# Side-chain requirements of a nanobody interface with ribosomal protein bL9

The target was the bacterial large ribosomal subunit protein bL9, with this sequence: MQVIMTATGEVKQVPNGYARNYLLPHKLATAATPEAIVQADAQQAQRAADQAAQQSVYSALAAKVAGTTVTYEVKASEAGRLFRAVHAEDIVGQLQSQGIVVPALSVTVPPIKQVGAYEATLRLPDQPACHFTVTIIAQ

The starting binder was a nanobody (VHH) of 117 residues: QVQLVESGGGLVQPGGSLRLSCAASRSLDSSYVMGWYRQAPGKERESVASHFSPDDTDYADSVKGRFTISRDNAKNTVYLQMNSLKPEDTAVYYCTTFNLRTFRVSWGQGTQVTVSS

Predicted structure:
């Protein structure tokens, strides 16, 4: 008997007794009618298309950020000490002001308290970590 | 959830032009990446164009210089201007959104573009 596994959406051939006495009564699977198989295949194709689109966007974002320099002008003392530390969320905001939108928690950097150049890291799902430069300059 | 409706597909001769439109059901801010994908018979769905911002658009190599993606936020609409069309451009074209805050992808139902002499 063919069944559609509830957890995965996969169409499987299983023994009739296993399906009738275990999978179907416990809702671990549903009957694989021709109509249900067509629907399950369409749903799997749609999930694959979603995943490919997600990875395409993440890959493009990583490529736009990798090796770039983000310049951030802030108030600093004459010795170059910042009046307020610059954190990852400030860098996300600076990227957004330059037209690059990244997920809020995708950027990591140690708090920055001095003018200078620093390495920040962008982490996106299922992508290698990518690095970029943050340059902090005095207004 | 964003609903997307494509229009503007049709039959065109090689070298011709078409403009595809994609209307979104609600206002989309800068956290949405808008895009176009296409699928020819027997082939996988492939990226055609993506709009990250007015100054940040990406194109597949096969369409660079011929296709232009643009976005009209007042009309909640994204466009694909397709010039110098070739038979190889024949496909169903799908509009997409990708929400960078929620990671959700939305797809339109697709519009057929056929380029033949």
């Amino acid at each position: 008997m063919q069944v559609i596994m509830t957890a995965t959406g996969e169409v499987k051939q299983v023994p009739n007794g296993y399906a009738r006495n275990y999978l179907l009564p416990h809702k671990l699977a549903t009957a694989a009618t021709p109509e249900a198989i067509v629907q399950a295949d369409a749903q799997q194709a749609q999930r694959a298309a979603d995943q490919a689109a997600q990875q395409s966007v993440y890959s493009a974002l990583a490529a736009k950020v990798a090796g770039t320099t983000v310049t951030y002008e802030v108030k600093a003392s004459e010795a170059g000490r910042l009046f307020r530390a610059v954190h990852a969320e400030d860098i996300v905001g600076q990227l957004q002001s330059q037209g690059i939108v990244v997920p809020a928690l995708s950027v990591t950097v140690p708090p920055i308290k001095q003018v200078g150049a620093y390495e920040a890291t962008l982490r996106l799902p299922d992508q290698p970590a990518c690095h970029f430069t943050v340059t902090i300059i005095a207004q | 959830q964003v609903q997307l409706v494509e229009s503007g597909g049709g039959l065109v001769q090689p070298g011709g032009s078409l403009r595809l439109s994609c209307a979104a059901s609600r206002s989309l801010d800068s956290s949405y990446v808008m895009g176009w994908y296409r699928q020819a018979p027997g082939k996988e769905r492939e990226s055609v164009a993506s709009h990250f911002s007015p100054d940040d658009t990406d194109y597949a190599d096969s369409v660079k210089g011929r296709f232009t993606i643009s976005r009209d936020n007042a009309k909640n609409t994204v466009y694909l201007q397709m010039n110098s069309l070739k038979p190889e451009d024949t496909a169903v074209y799908y509009c997409t959104t990708f929400n960078l805050r929620t990671f959700r992808v939305s797809w339109g139902q697709g519009t057929q573009v056929t380029v033949s002499s």

The site comprised a helical stretch of the target, from about A49 to K64, and a neighbouring loop bearing V101 and P103. The binder's CDR3 lay against both, while CDR2 met the K64 end of the helix and framework residues covered the A49 end. Residues are numbered sequentially along each chain, not by an antibody scheme. All structures, and all verdicts on whether binding rose, fell or held steady, were computed rather than measured.

## Charged residues at the margins

The first candidate carried R101E in CDR3 and was predicted to leave binding essentially unchanged. The arginine had made no persistent contact, and the glutamate only grazed target P103 and A104, while binder F103 lost its packing against target P103. The starting design remained the running best.

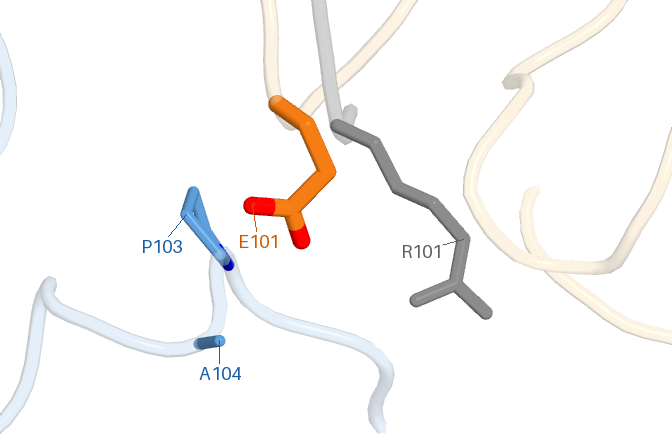
R101E beside target P103 and A104, with the old side chain in gray, the new one in orange and target residues in blue. Only one of the repeated predictions is pictured each time, with dashes for its possible hydrogen bonds; some don't hold up in repeat predictions, and the text doesn't count them.

D58N, in CDR2, likewise made no appreciable difference to predicted binding. The aspartate had formed a salt bridge with target K64, whereas the neutral asparagine merely brushed target A60, and binder F52 no longer packed against K64. This ion pair therefore appeared dispensable, perhaps because binder D56 still paired with the same lysine.

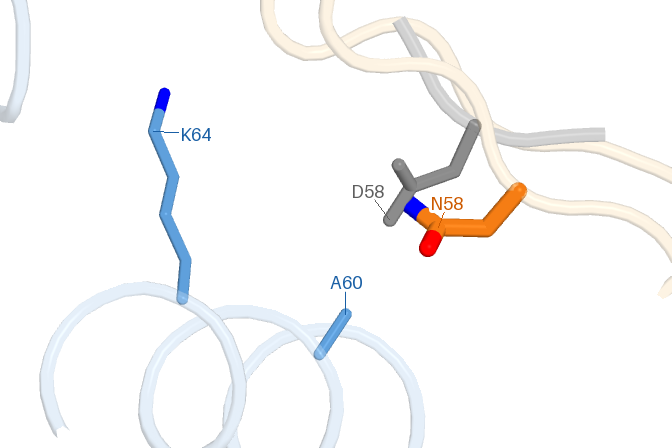
D58N with target A60 and K64.

## The helix face and the CDR loops around it

F98R, in CDR3, was predicted to weaken binding greatly. The phenylalanine had rested on target Q54, V57 and Y58, in the middle of the helix face, and with arginine the complex could not be modelled reliably. A plausible reason was the cost of burying a charge against a largely nonpolar surface.

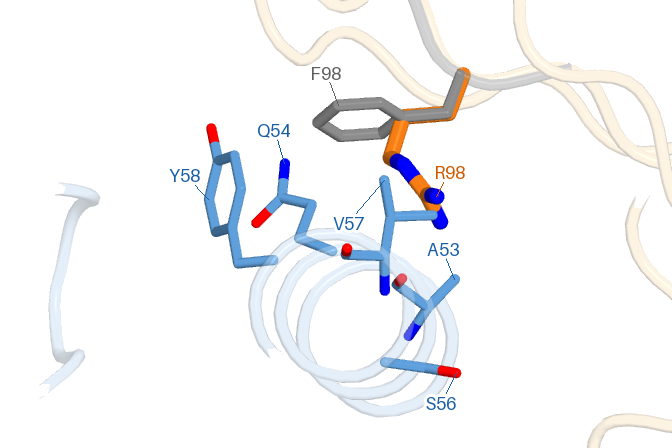
F98R laid onto the earlier design's pose, with target A53, Q54, S56, V57 and Y58.

The CDR2 pair S53K + D56E also brought a large predicted loss of binding. Binder S53 had only skimmed target G99, while D56 had lain against target K64 and formed a salt bridge with it. The candidate had no dependable binding pose, so the contacts could not show whether the added positive charge, the longer acid or their combination was responsible.

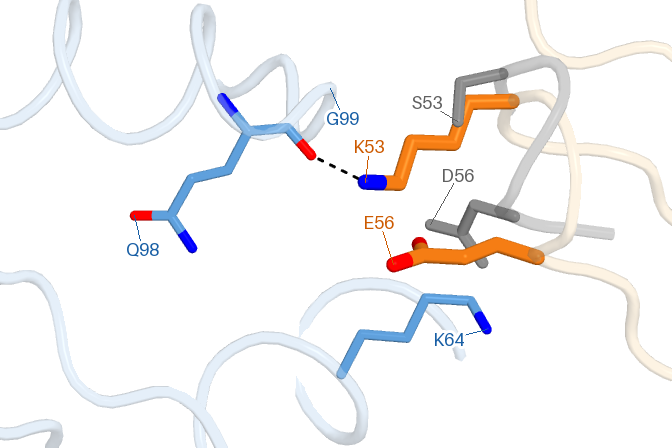
D56E and S53K with target K64, Q98 and G99.

Combining D58T + L100F was predicted to weaken binding, though less severely. Threonine gave up the salt bridge to target K64 for a faint contact with A60, and binder F52 again lost its packing on K64. In CDR3, the leucine had packed against target V101, and the phenylalanine reached V57, L61 and P103 as well. Since D58N had shed the same salt bridge harmlessly, the bulky ring was a reasonable suspect, but neither mutation was tested alone. A wider set of contacts did not guarantee a better design.

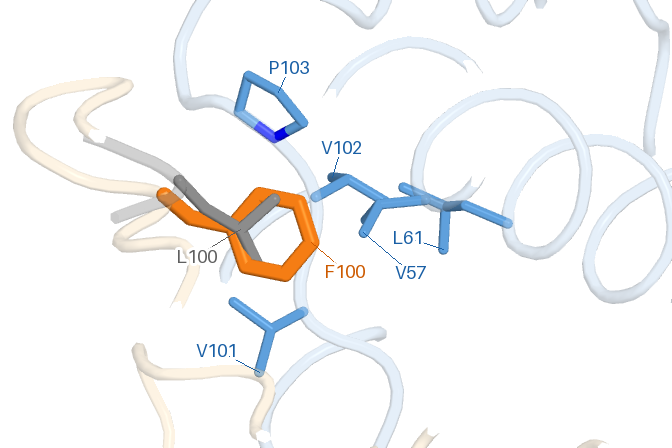
L100F with target V57, L61, V101, V102 and P103.

With F52I in CDR2, predicted binding fell sharply. The phenylalanine had spanned target V57, A60, L61 and the side chain of K64. Isoleucine hardly reached A60, and the salt bridge from binder D58 to K64 disappeared too. Hydrophobicity alone seemed insufficient here, as a shorter, branched side chain could not cover the same stretch of helix.

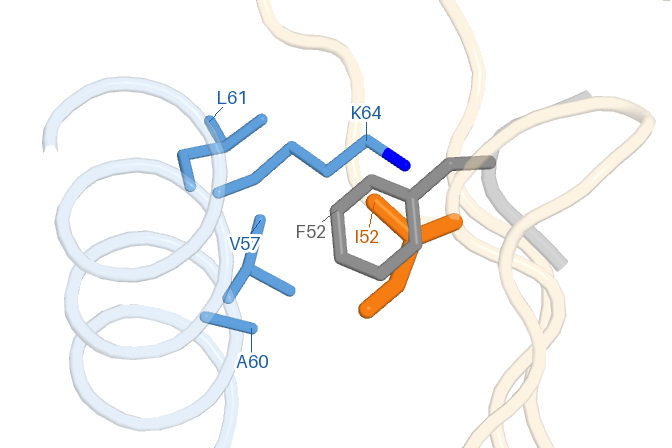
F52I with target V57, A60, L61 and K64.

At the adjacent position, S53P was predicted to preserve binding. The serine had lightly touched target G99, and the proline made similarly marginal contact with G99 and V101. CDR2 apparently tolerated a more constrained backbone here, but gained nothing from it.

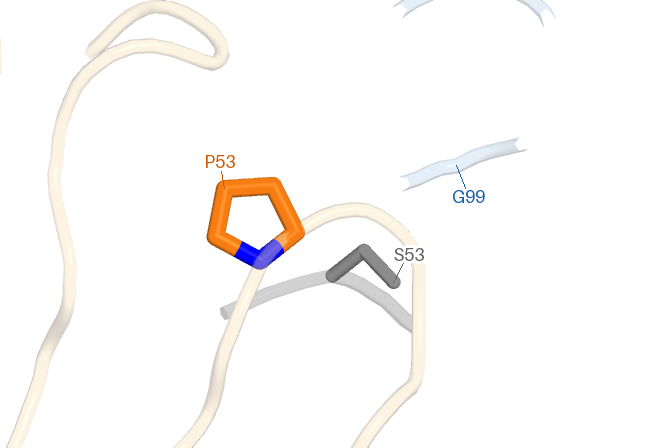
S53P beside target G99.

The CDR3 candidate F98G + V105I was predicted to bind far more weakly. Binder F98 had covered target Q54, V57 and Y58, and V105 had covered D50, A53 and Q54, but no reliable pose emerged after the change. Glycine would be expected to leave a cavity and loosen the loop, although crowding by the larger isoleucine could not be excluded.

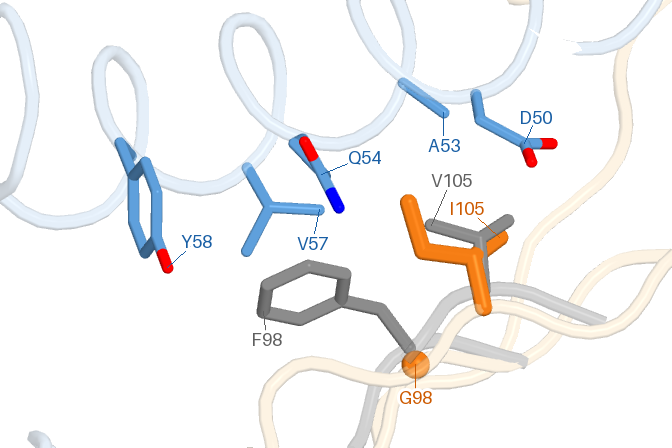
V105I and F98G laid onto the earlier design's pose, with target D50, A53, Q54, V57 and Y58.

F52N was predicted to weaken binding substantially. Where the ring had packed along target V57, A60, L61 and K64, the small, polar asparagine kept no lasting contact. Together with F52I, this suggested that the patch called for a broad nonpolar surface. The running best was still the starting design.

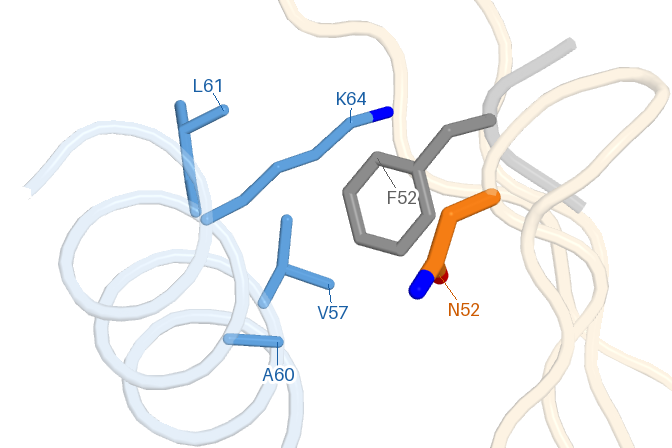
F52N with target V57, A60, L61 and K64.

## Where CDR2 and CDR3 meet the target's loops

F103P, in CDR3, was predicted to strengthen binding and became the running best. The phenylalanine had packed against target Y58 and P103, with a backbone hydrogen bond to Q54. The proline only grazed Q54 and Y58, and binder V105 lost its packing on Q54. These reduced contacts did not explain the gain. Proline may have favored a suitable loop shape, or the aromatic ring may have been an awkward fit.

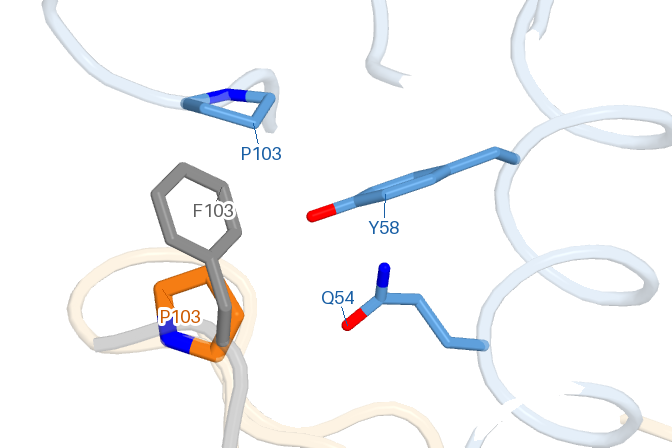
F103P in the binder, with target Q54, Y58 and P103.

On this new background, L100Y produced a steep drop in predicted binding. The leucine had packed against target V101, whereas the tyrosine candidate could not be placed on the target with confidence. As with the earlier candidate containing L100F, an aromatic ring may have been too bulky for this position, and tyrosine added a hydroxyl that would need a polar partner.

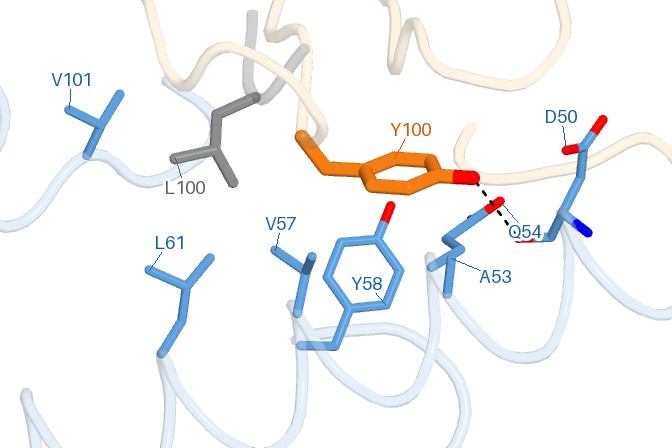
L100Y with target D50, A53, Q54, V57, Y58, L61 and V101.

F52Y + L100Y was also predicted to bind much more weakly than the running best. The original side chains had packed against target V57, A60 and K64 (binder F52) and target V101 (binder L100), but the double mutant gave no trustworthy pose. Because L100Y alone had been enough for a large loss, the effect of tyrosine at position 52 remained unknown.

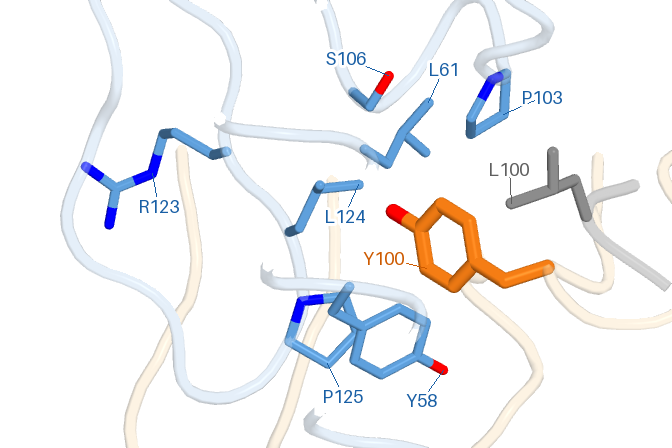
L100Y in the double mutant, with target Y58, L61, P103, S106, R123, L124 and P125.

S53E left predicted binding about where it was. Like the serine, the glutamate only skimmed target G99, and new packing between binder R101 and target V101 brought no evident benefit. Tolerance of both proline and glutamate suggested that binder position 53 contributed little directly.

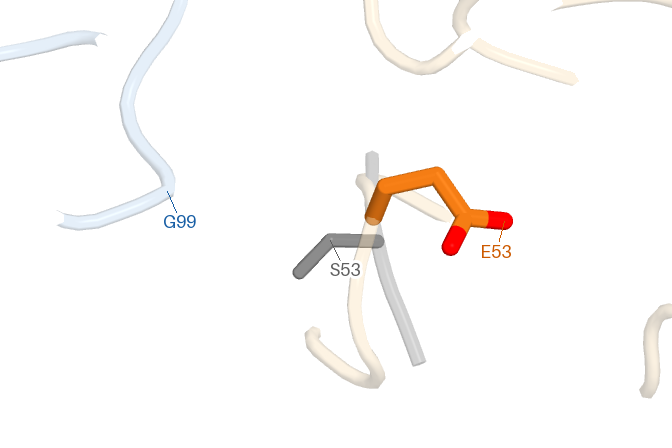
S53E beside target G99.

The CDR3 pair R101E + P103R was predicted to strengthen binding, and it replaced the running best. Binder R101 had scarcely reached target Q96, whereas E101 packed against target P103 and accepted a hydrogen bond from the backbone of A104. Arginine at binder position 103 replaced the proline's faint contacts with packing on target Y58 and P125, and restored the backbone hydrogen bond to Q54. Binder L100 also gained packing and a backbone hydrogen bond with target Y58.

The long, flexible arginine could plausibly lie along the tyrosine and proline rings while leaving its charge exposed. R101E alone had been neutral in the starting design, but P103R was never tested separately, so the gain could be assigned only to the pair.

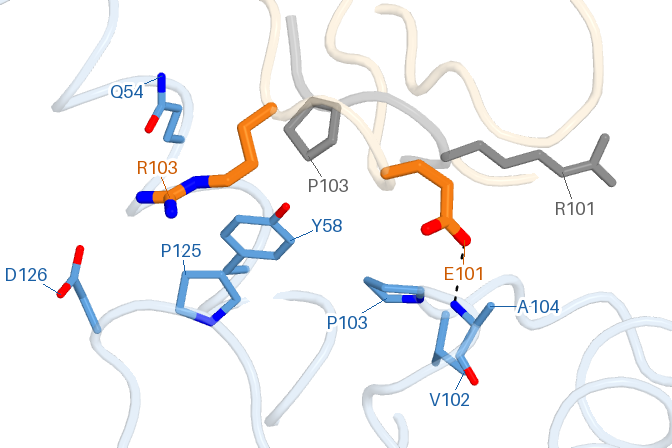
P103R and R101E in the binder, with target Q54, Y58, V102, P103, A104, P125 and D126.

S30F, in CDR1, was predicted neither to strengthen nor to weaken binding appreciably. In the running best, the serine had formed a hydrogen bond with target Q96, and the phenylalanine traded this for a glancing contact with target V101. That peripheral bond was probably worth little, since water could satisfy the same groups.

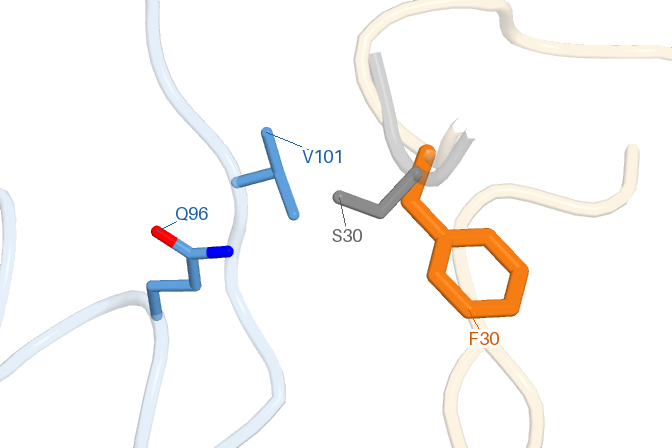
S30F with target Q96 and V101.

## The ends and center of the helix face

With D56Y + V105H, predicted binding held roughly steady, and the pair was not carried forward. The tyrosine lost the aspartate's salt bridge to target K64 but still packed against that lysine, adding packing on A60 and a hydrogen bond to its backbone. Binder D58 also lost its salt bridge, and F52 its packing on K64. The histidine kept the valine's contacts with target D50, A53 and Q54 and added a hydrogen bond to the D50 backbone. Gains may have offset losses, and ion pairing with K64 appeared replaceable in this combination.

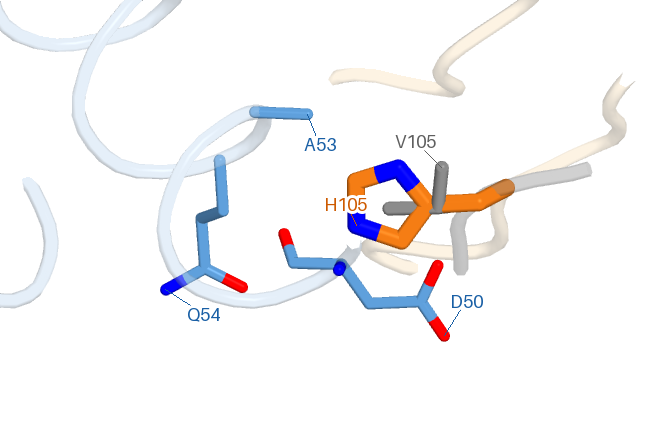
V105H with target D50, A53 and Q54.

F98V was predicted to strengthen binding and became the running best. The phenylalanine had contacted target Q54, V57 and Y58, while the valine packed against A53 and V57. Read alongside the arginine and glycine candidates, this suggested a need for a nonpolar side chain, though not an aromatic one. The smaller valine may have let CDR3 settle more closely now that binder L100 and R103 both engaged target Y58, but it was tested only on this background.

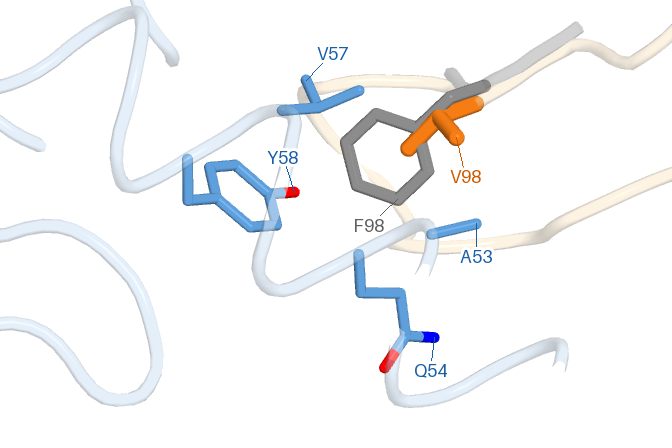
F98V with target A53, Q54, V57 and Y58.

## The resulting interface

The best design overall differed from the start by F98V + R101E + F103R, all in CDR3, with position 103 having passed through proline. It was predicted to bind far more strongly than the starting nanobody, and its interface was modelled with confidence.

Its sequence was: QVQLVESGGGLVQPGGSLRLSCAASRSLDSSYVMGWYRQAPGKERESVASHFSPDDTDYADSVKGRFTISRDNAKNTVYLQMNSLKPEDTAVYYCTTVNLETRRVSWGQGTQVTVSS

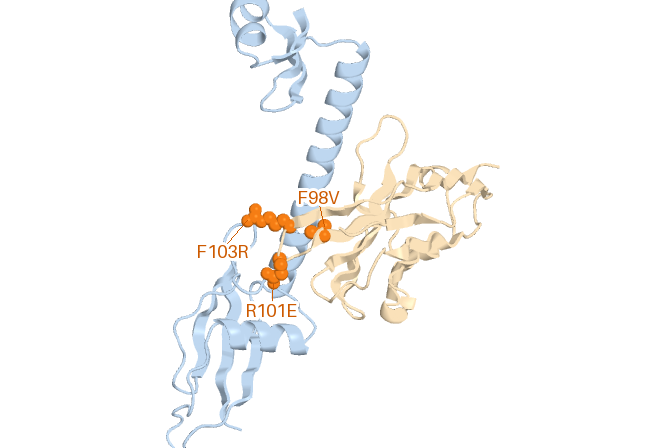
The final complex, with the target in pale blue, the binder in pale orange and the side chains that differ from the start as orange spheres.

## What the target favors in a binder

The predictions favored close nonpolar coverage of the target helix around A53, V57, A60 and L61. This called for a broad ring, phenylalanine, at binder position 52, a compact hydrophobe such as valine at 98, and leucine at 100, between target Y58, L61 and V101. Binder V33, Y37, V105 and W107 completed the helix contacts, although of these only V105 was varied.

Towards the target's loops, the favored combination was binder E101, bonded to the backbone of target A104, with binder R103 lying against target Y58 and P125. Binder positions 30 and 53 offered some freedom, and the salt bridges from 56 and 58 to target K64 appeared less important than the central packing.

The predictions argued against isoleucine or asparagine at binder position 52, arginine at 98 and tyrosine at 100. They also disfavored S53K + D56E, D58T + L100F and F98G + V105I, whose individual mutations were not separated. Throughout, the fit of a side chain appeared to matter more than how much of the target it touched.